The target is the transcriptional regulator WhiB: MENWRDHAMCRDEDPDLFFPIGNTGPALVQTEQAKAICHRCPVQTRCLEWAMDTGQAIGVWGGTSEAERRSLQRRRARAGRTPG

The starting antibody Fv, numbered sequentially along each chain: VH: EVQLLESGGGLVQPGGSLRLSCAASGFTFSSYDMSWVRQAPGKGLEWVSSIYARRGRTYYADSVKGRFTISRDNSKNTLYLQMNSLRAEDTAVYYCARDYYDEGHYYSPFAVWGQGTTVTVSS VL: QAVLTQPASLSASPGASASLTCTLRSGLNVDLNIIYWYQQKPGSPPQYLLRYFSDSSKQQGSGVPSRFSGSKDASANAGILLISGLQSEDEADYYCMINDDLTDVFGGGTKLTVL

Predicted starting complex, target first:
């Protein structure tokens, strides 16, 4: 788990970029900028798995918004799949 | 317009070495992550290696780690693959590939491909 | 076990639809993976078609007709490439691809025949 973080592209950016406040205007632009960095990331999927398994409710993780992860969690619960 | 042209393929004996080159034009080469993808005769696609534009980080498929080295020369707009300790299973067409940066917010790996250069490893 | 499994071949009639599957191995979750799709015609390099994560996070490749679309079947742990209104030029090999922890992995490919 810890060793995948050494490859994360977001480590070279301002950490605040990945925690936009609000869901309109500048926050939407910031969210898409953060997603673009995650989509280039060699550990994008691992980061998303970690965020889902640990329940990260806030911020952009693994190329996903807060709303996208909430939708994914609801789908996992409905399908009966074990988290993790 | 975007062009990628591979060269350096050929026939080599097992244990030998080759260096592949990919000449890039029509885009700002230094800004793009670059990759090698190969295809053995009659087989599917296999990712070989990538080099990231930022900080030059490199990644390799397990099948080539320790034998192949990806590199780039941004002043020459050229991507390289140094292949050492070649094996029969390395026989393939080798493609140079570039990501695509969508002006909006989307990234697509291996969006632009060269025509390939053929490597044959045979006694 | 292969990371991605695709059927070796599929046949469909002109004007029909083809549904090409890309199944992830156990231990991977299709819902958490971006699925990339590529087309390769004989004698040519592959071409990027599209990526699919969800209906709200997907992207069509430049110049790729809208009759190509992606989806997922979570119960089968599979990505799906749907090609509707099949045309003869759609006859090709189709590959899926995912990022799998520092590596990129292609499926074995499906040869689509349009008869």

Every structure here, and every gain, loss or tie, is a computed estimate rather than a measurement.

## Candidate 1: proline and lysine

Heavy-chain R54P removes a CDR-H2 salt bridge to target Glu13, while heavy-chain Y107K replaces a CDR-H3 ring lying against target His39 and Arg40. Relative to the start, the swaps leave the predicted association about the same. Pro54 makes no lasting contact, but Lys107 still meets Arg40, and heavy-chain Tyr106 engages the same helix, perhaps compensating.

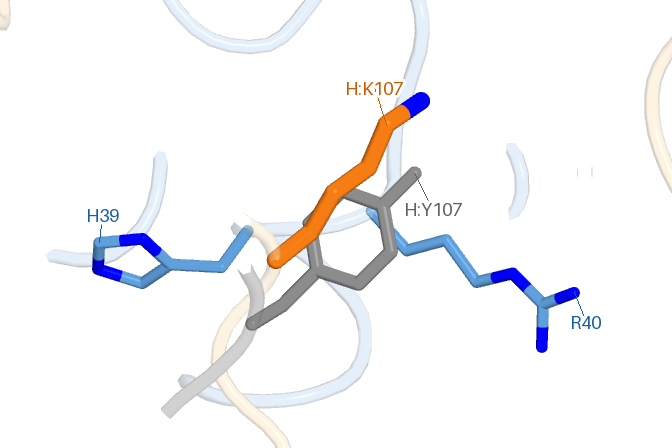
Heavy-chain Y107K beside target His39 and Arg40, with the old side chain gray, the new one orange and target residues blue. These views use one predicted model apiece and draw its polar contacts as dashes; only those that persist from model to model count as bonds in the text.

## Candidate 2: lysine and threonine

Heavy-chain Y59K replaces a CDR-H2 tyrosine that hydrogen-bonds to target His7 and covers Pro42. Light-chain I34T shortens a CDR-L1 contact with target Gln44. Grafting both onto the current lead leaves its modelled grip essentially unchanged. The new residues only graze WhiB, though fresh hydrogen bonds from their neighbors may offset that.

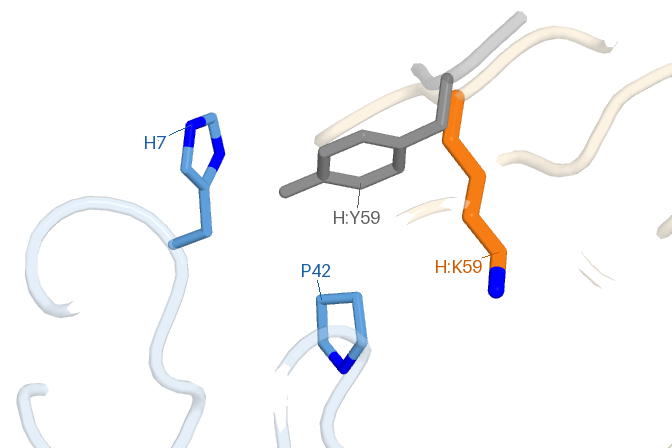
Heavy-chain Y59K near target His7 and Pro42.

## Candidate 3: leucine and tyrosine

Heavy-chain Y107L takes the ring off target His39 and Arg40, and light-chain N29Y enlarges a CDR-L1 residue brushing target Arg81. No real effect on affinity is expected. Leu107 loses contact, but Tyr29 rests on Arg81 and heavy-chain Tyr106 covers His39, possibly standing in for its neighbor.

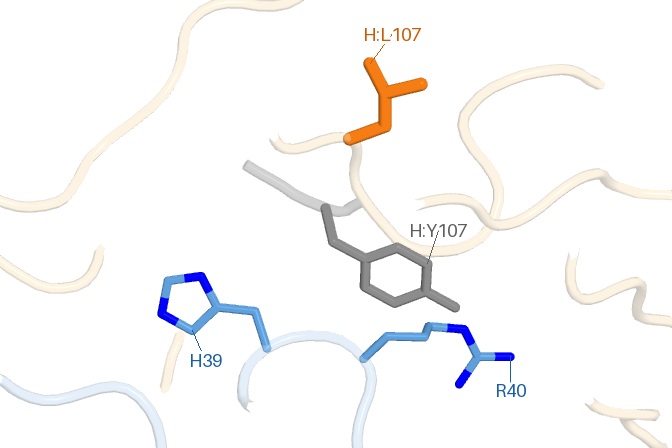
Heavy-chain Y107L with target His39 and Arg40.

## Candidate 4: lysine and valine

Heavy-chain R55K alters the CDR-H2 salt-bridge partner of target Asp12, while heavy-chain Y107V shrinks the residue against target His39 and Arg40. When they enter the current lead, predicted binding is essentially unchanged. Lysine keeps the charge and the bridge. Val107 loses touch and heavy-chain Tyr106 steps in again, suggesting an adaptable loop.

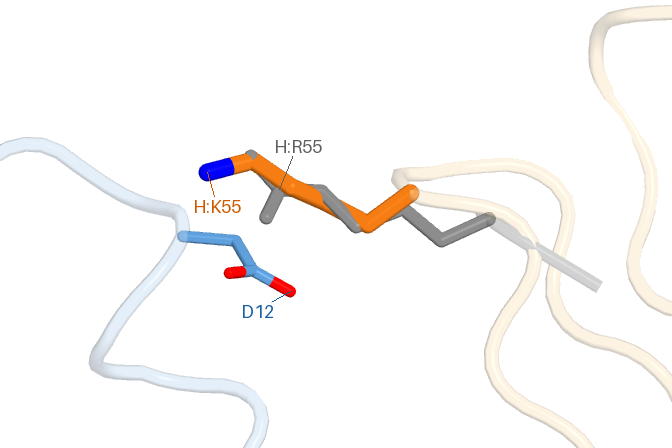
Heavy-chain R55K beside target Asp12.

## Candidate 5: glutamate and tryptophan

Heavy-chain Y52E replaces a CDR-H2 ring that sits on target Pro42 and hydrogen-bonds to the Arg40 backbone. Light-chain F53W enlarges a CDR-L2 ring nestled among target Leu48, Thr64 and Leu72. Predicted affinity is greatly diminished versus the current lead. No reliable pose emerges, so a charge against nonpolar Pro42 and crowding around the tryptophan are only possible explanations.

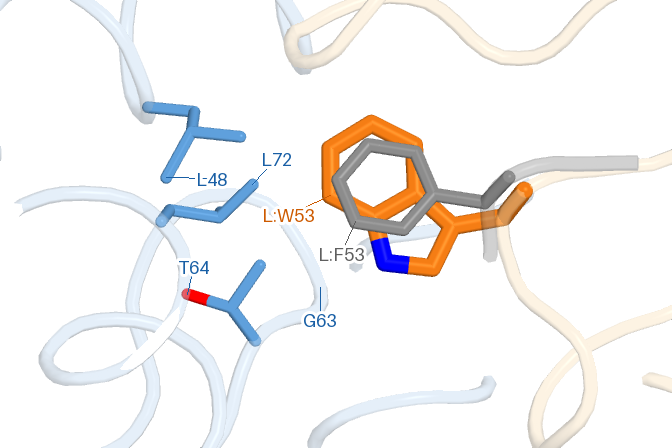
Light-chain F53W among target Leu48, Gly63, Thr64 and Leu72.

## Candidate 6: two glycines

Heavy-chain H105G strips a CDR-H3 side chain from target Glu32, and light-chain N99G removes a CDR-L3 hydrogen bond to the target's Pro42 backbone. The pair does not appreciably alter the computed association. Both glycines merely skim the surface, so neither original side chain seems essential.

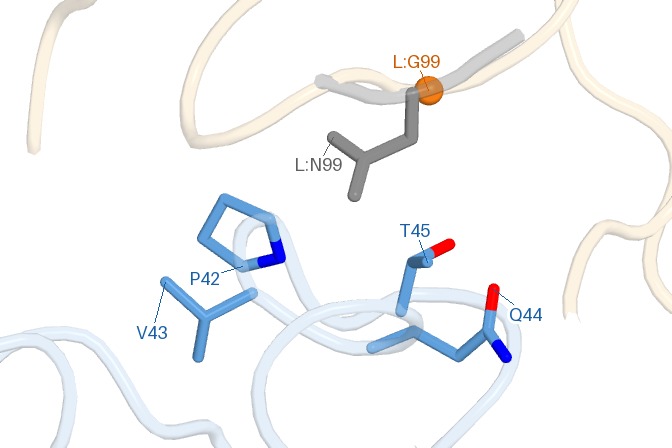
Light-chain N99G along target Pro42 through Thr45.

## Candidate 7: phenylalanine and leucine

Heavy-chain Y59F deletes the hydroxyl from the ring hydrogen-bonded to target His7. Light-chain F53L trims the contact with target Leu48, Thr64 and Leu72. Grafting them onto the current lead sharply loosens its predicted grip, and the antibody cannot be placed with confidence. Since Y59K was tolerated, suspicion falls on Phe53, whose flat ring may fit this patch closely.

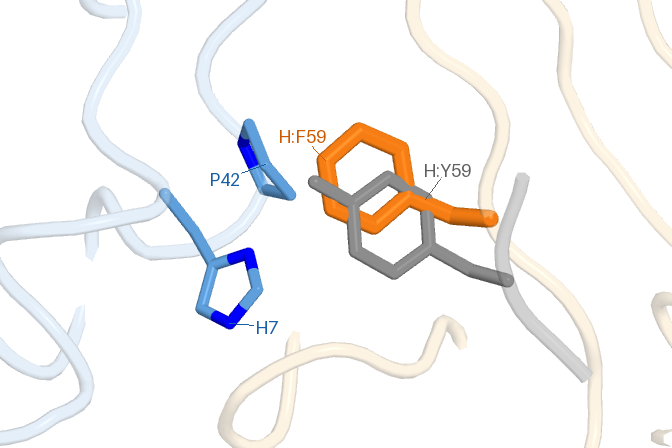
Heavy-chain Y59F near target His7 and Pro42.

## Candidate 8: lysine and alanine

Heavy-chain R54K keeps a positive charge opposite target Glu13, while heavy-chain Y106A removes a CDR-H3 ring with no stable contact in the current lead. The expected effect on affinity is beneficial, and both swaps carry forward. Lys54 retains the salt bridge and also leans on target Asp12. It may suit this acidic patch better, though Ala106 could help indirectly.

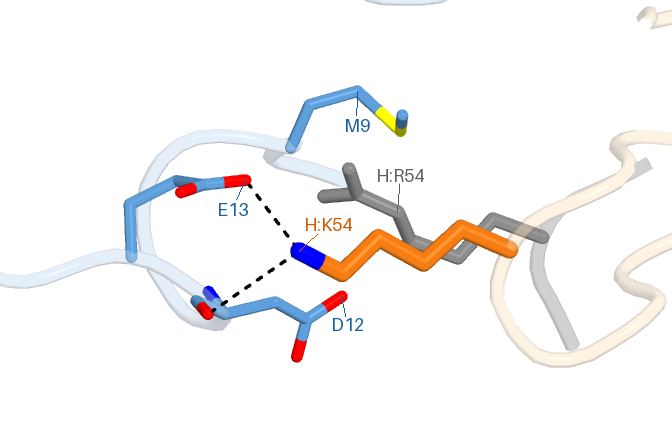
Heavy-chain R54K with target Met9, Asp12 and Glu13.

## Candidate 9: bulkier side chains

Heavy-chain Y107W enlarges the ring on target His39 and Arg40, and light-chain L102F enlarges a CDR-L3 leucine touching target His7 and Val43. With both introduced, predicted binding is weakened. Each keeps its partners, and Phe102 even adds target Trp4, so the contacts do not explain the loss.

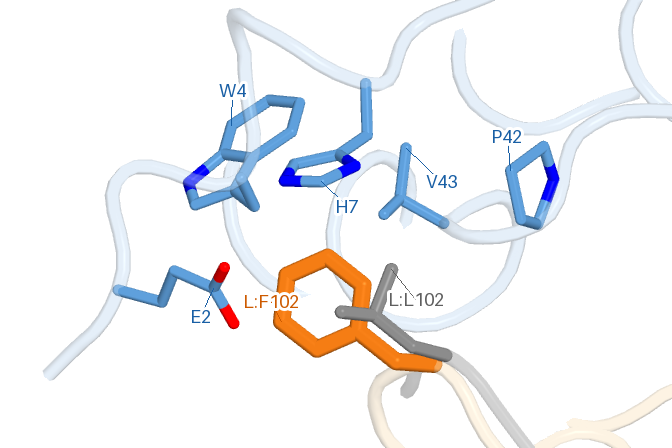
Light-chain L102F near target Trp4, His7 and Val43.

## Candidate 10: changing charges

Heavy-chain K54E reverses the charge facing target Asp12 and Glu13. Heavy-chain D99S neutralizes a CDR-H3 residue with no lasting target contact. Predicted affinity is retained, and the current lead stays. Ser99 remains unengaged, while Glu54 finds a salt bridge with target Arg40, plausibly replacing the lost one.

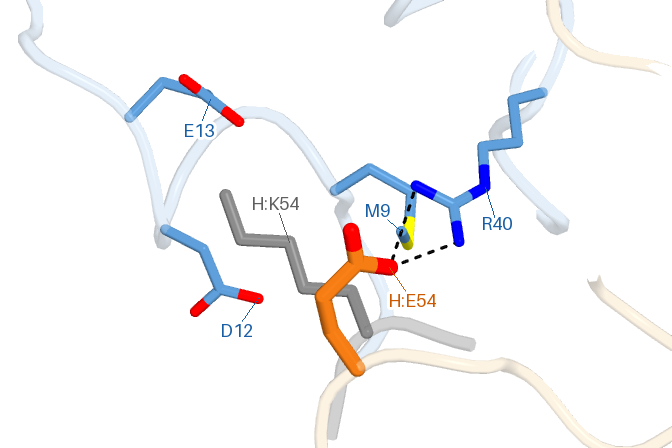
Heavy-chain K54E with target Asp12, Glu13 and Arg40.

## Candidate 11: tyrosine and isoleucine

Light-chain D31Y replaces the CDR-L1 aspartate paired with target Arg75, and light-chain N99I replaces the asparagine hydrogen-bonded to target Pro42 and Thr45. Relative to the current lead, they weaken the modelled association. Tyr31 now simply rests on Arg75, and Ile99 on Pro42. Because N99G was tolerated, the lost salt bridge or isoleucine's branched bulk seems likelier to blame than the missing asparagine.

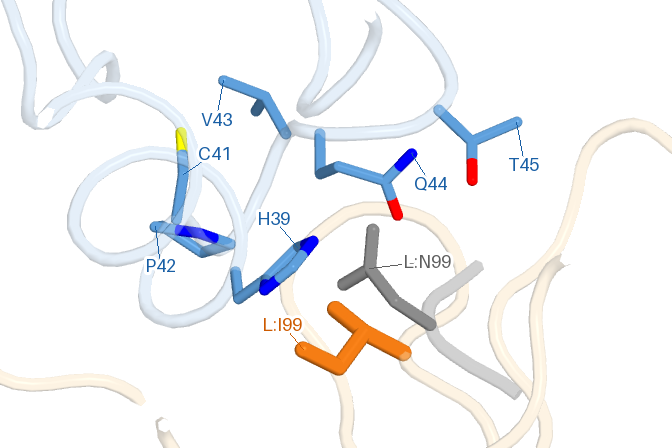
Light-chain N99I beside target His39, Pro42 and Thr45.

## Candidate 12: glutamine and glycine

Light-chain N29Q lengthens a residue with no steady partner, while light-chain L102G removes the side chain against target His7 and Val43. Grafting these on greatly loosens the predicted grip. There is no trustworthy pose to inspect, but glycine probably sacrifices hydrophobic packing and makes CDR-L3 floppier.

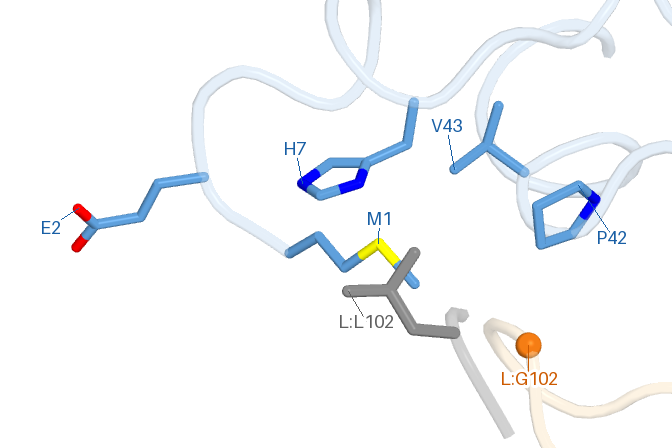
Light-chain L102G near target His7, Pro42 and Val43.

## Candidate 13: replacing two asparagines

Light-chain N33Y enlarges a CDR-L1 residue grazing target Thr45, and light-chain N99K replaces the hydrogen-bond partner of target Pro42 and Thr45. The computed effect on affinity is beneficial, making this the current lead. Tyr33 settles against Thr45, while Lys99 only brushes WhiB. The ring's broader surface is a plausible reason, although neither swap is tested alone.

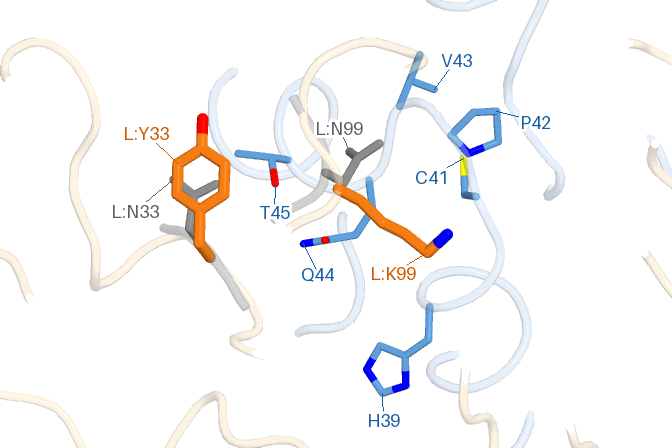
Light-chain N99K and N33Y with target His39 and Cys41 through Thr45.

## Candidate 14: serine and aspartate

Heavy-chain Y100S removes a CDR-H3 ring without a stable target contact. Light-chain S57D charges a CDR-L2 residue skimming target Lys35, His39 and Glu68. When both are introduced, predicted binding is essentially unchanged, so the current lead stands. Ser100 stays unengaged. Asp57 hydrogen-bonds to His39, but repulsion from Glu68 may cancel the benefit.

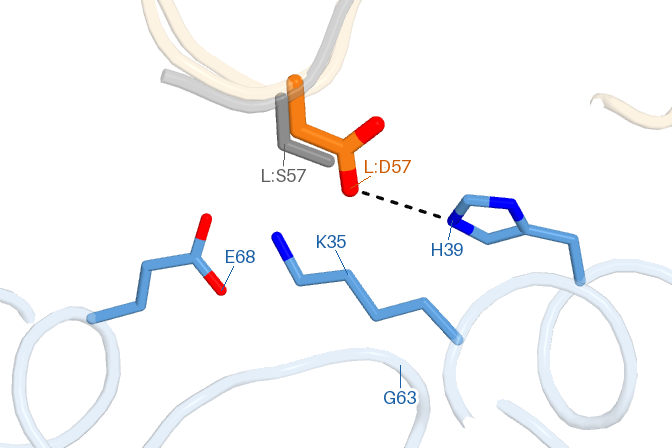
Light-chain S57D among target Lys35, His39 and Glu68.

## Candidate 15: asparagine and tryptophan

Light-chain S54N extends a CDR-L2 residue just reaching target Glu68, and light-chain D101W removes a CDR-L3 salt bridge to target Arg46. Predicted affinity is diminished. Asn54 hydrogen-bonds to Glu68 as light-chain Ser56 lets go, and Trp101 spreads over target Glu2, Trp4, Val43 and Arg46. That extra surface may not repay the lost charge pair.

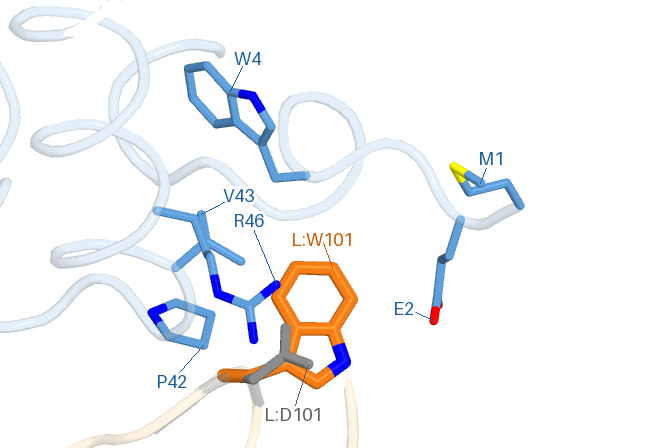
Light-chain D101W with target Glu2, Trp4, Val43 and Arg46.

## Candidate 16: tryptophan and serine

Heavy-chain D33W replaces the CDR-H1 aspartate bridging to target Arg40, and heavy-chain Y59S removes the ring on target His7 and Pro42. Together they severely weaken the predicted association. Trp33 lies on target Met9 and Pro42, Ser59 disengages, and heavy-chain Tyr52 and Lys54 lose their respective bonds to target Arg40 and Glu13. As Y59K was tolerated, tryptophan disrupting this polar network seems the likelier cause.

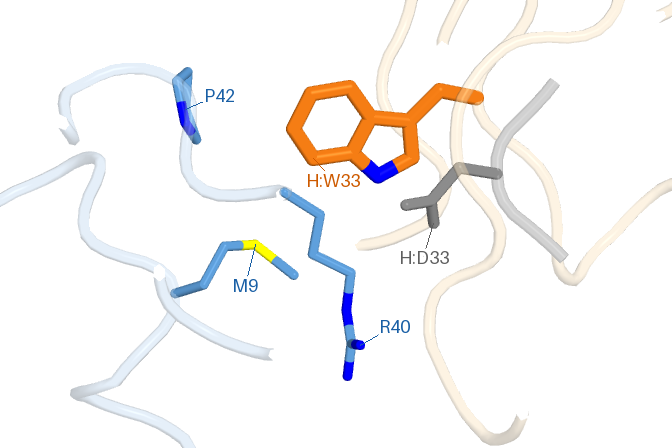
Heavy-chain D33W beside target Met9, Arg40 and Pro42.

## Candidate 17: histidine and phenylalanine

Heavy-chain Y59H changes the ring on target His7 and Pro42, while light-chain L32F replaces a CDR-L1 leucine against target Leu48, Glu49 and Leu72. Grafting them onto the current lead loosens its modelled grip. Phe32 adds contacts with target Thr45 and Met52, but His59 loses His7 and heavy-chain Tyr52 loses its hydrogen bond, which may outweigh those gains.

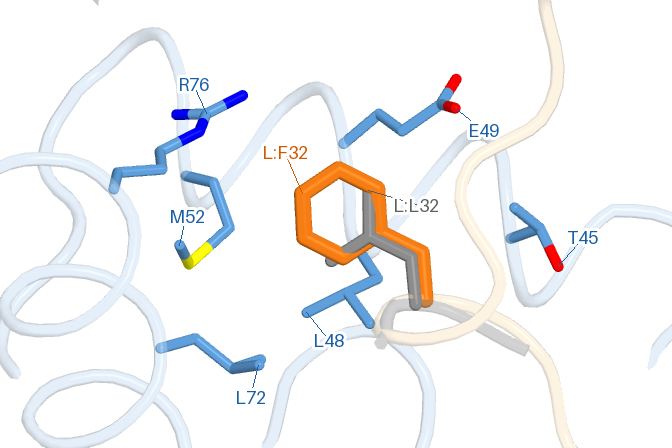
Light-chain L32F among target Thr45, Leu48, Glu49, Met52 and Leu72.

## Candidate 18: histidine and aspartate

Light-chain L32H puts a polar ring where leucine meets target Leu48, Glu49 and Leu72, and light-chain S57D returns near target Lys35, His39 and Glu68. The expected effect on affinity is beneficial, and both are kept. His32 lies against target Leu48 and Met52, hydrogen-bonding to Glu49 and, through its backbone, Thr45. Asp57 bonds to His39 and now also forms a salt bridge with Lys35. The earlier tie involving S57D points toward histidine, but that new bridge could contribute too.

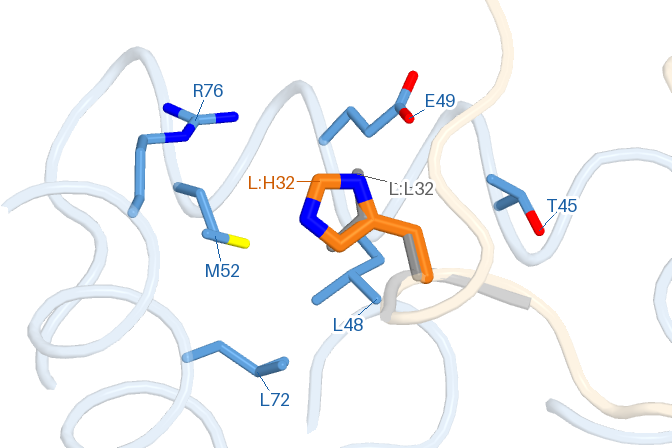
Light-chain L32H among target Thr45, Leu48, Glu49 and Met52.

## What WhiB wants from a binder

Candidate 18 is the best overall and is predicted to bind far better than the start. It carries heavy-chain R54K and Y106A with light-chain L32H, N33Y, S57D and N99K: VH: EVQLLESGGGLVQPGGSLRLSCAASGFTFSSYDMSWVRQAPGKGLEWVSSIYAKRGRTYYADSVKGRFTISRDNSKNTLYLQMNSLRAEDTAVYYCARDYYDEGHAYSPFAVWGQGTTVTVSS VL: QAVLTQPASLSASPGASASLTCTLRSGLNVDHYIIYWYQQKPGSPPQYLLRYFSDSDKQQGSGVPSRFSGSKDASANAGILLISGLQSEDEADYYCMIKDDLTDVFGGGTKLTVL

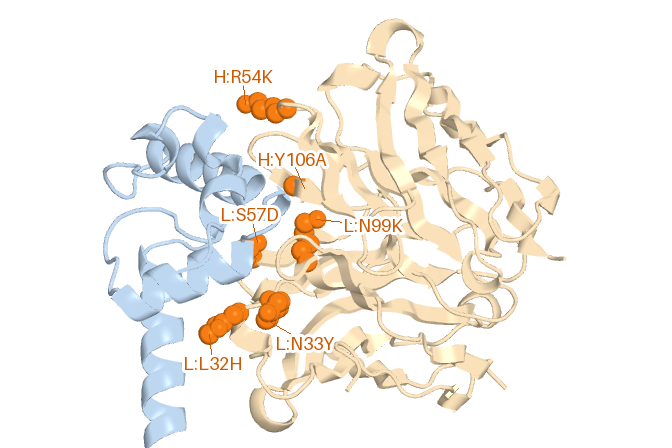
The final complex, with WhiB pale blue, the antibody pale orange and side chains that differ from the start as orange spheres.

The predictions favor closely fitted packing: light-chain Phe53 on target Leu48 and Thr64, with light-chain Leu102 and heavy-chain Tyr52 around target Pro42. Tyrosine is also the safest choice at heavy-chain 59. Around this core, they favor matched charges, with aspartates at heavy-chain 33 and light-chain 31 and 101 facing target Arg40, Arg75 and Arg46. Positive residues at heavy-chain 54 and 55 suit target Asp12 and Glu13, although 54 is forgiving.

The target helix from Thr45 to Met52 mixes polar and greasy side chains, and appears to suit polar rings such as light-chain His32 and Tyr33. Heavy-chain CDR-H3 tolerates smaller residues well.

Since all swaps came in pairs, these assignments are inferences. Still, the predictions argue against resizing light-chain Phe53 or Leu102, putting an acid at heavy-chain 52, or trading salt-bridging aspartates for large aromatics, even when the ring touches more of the target.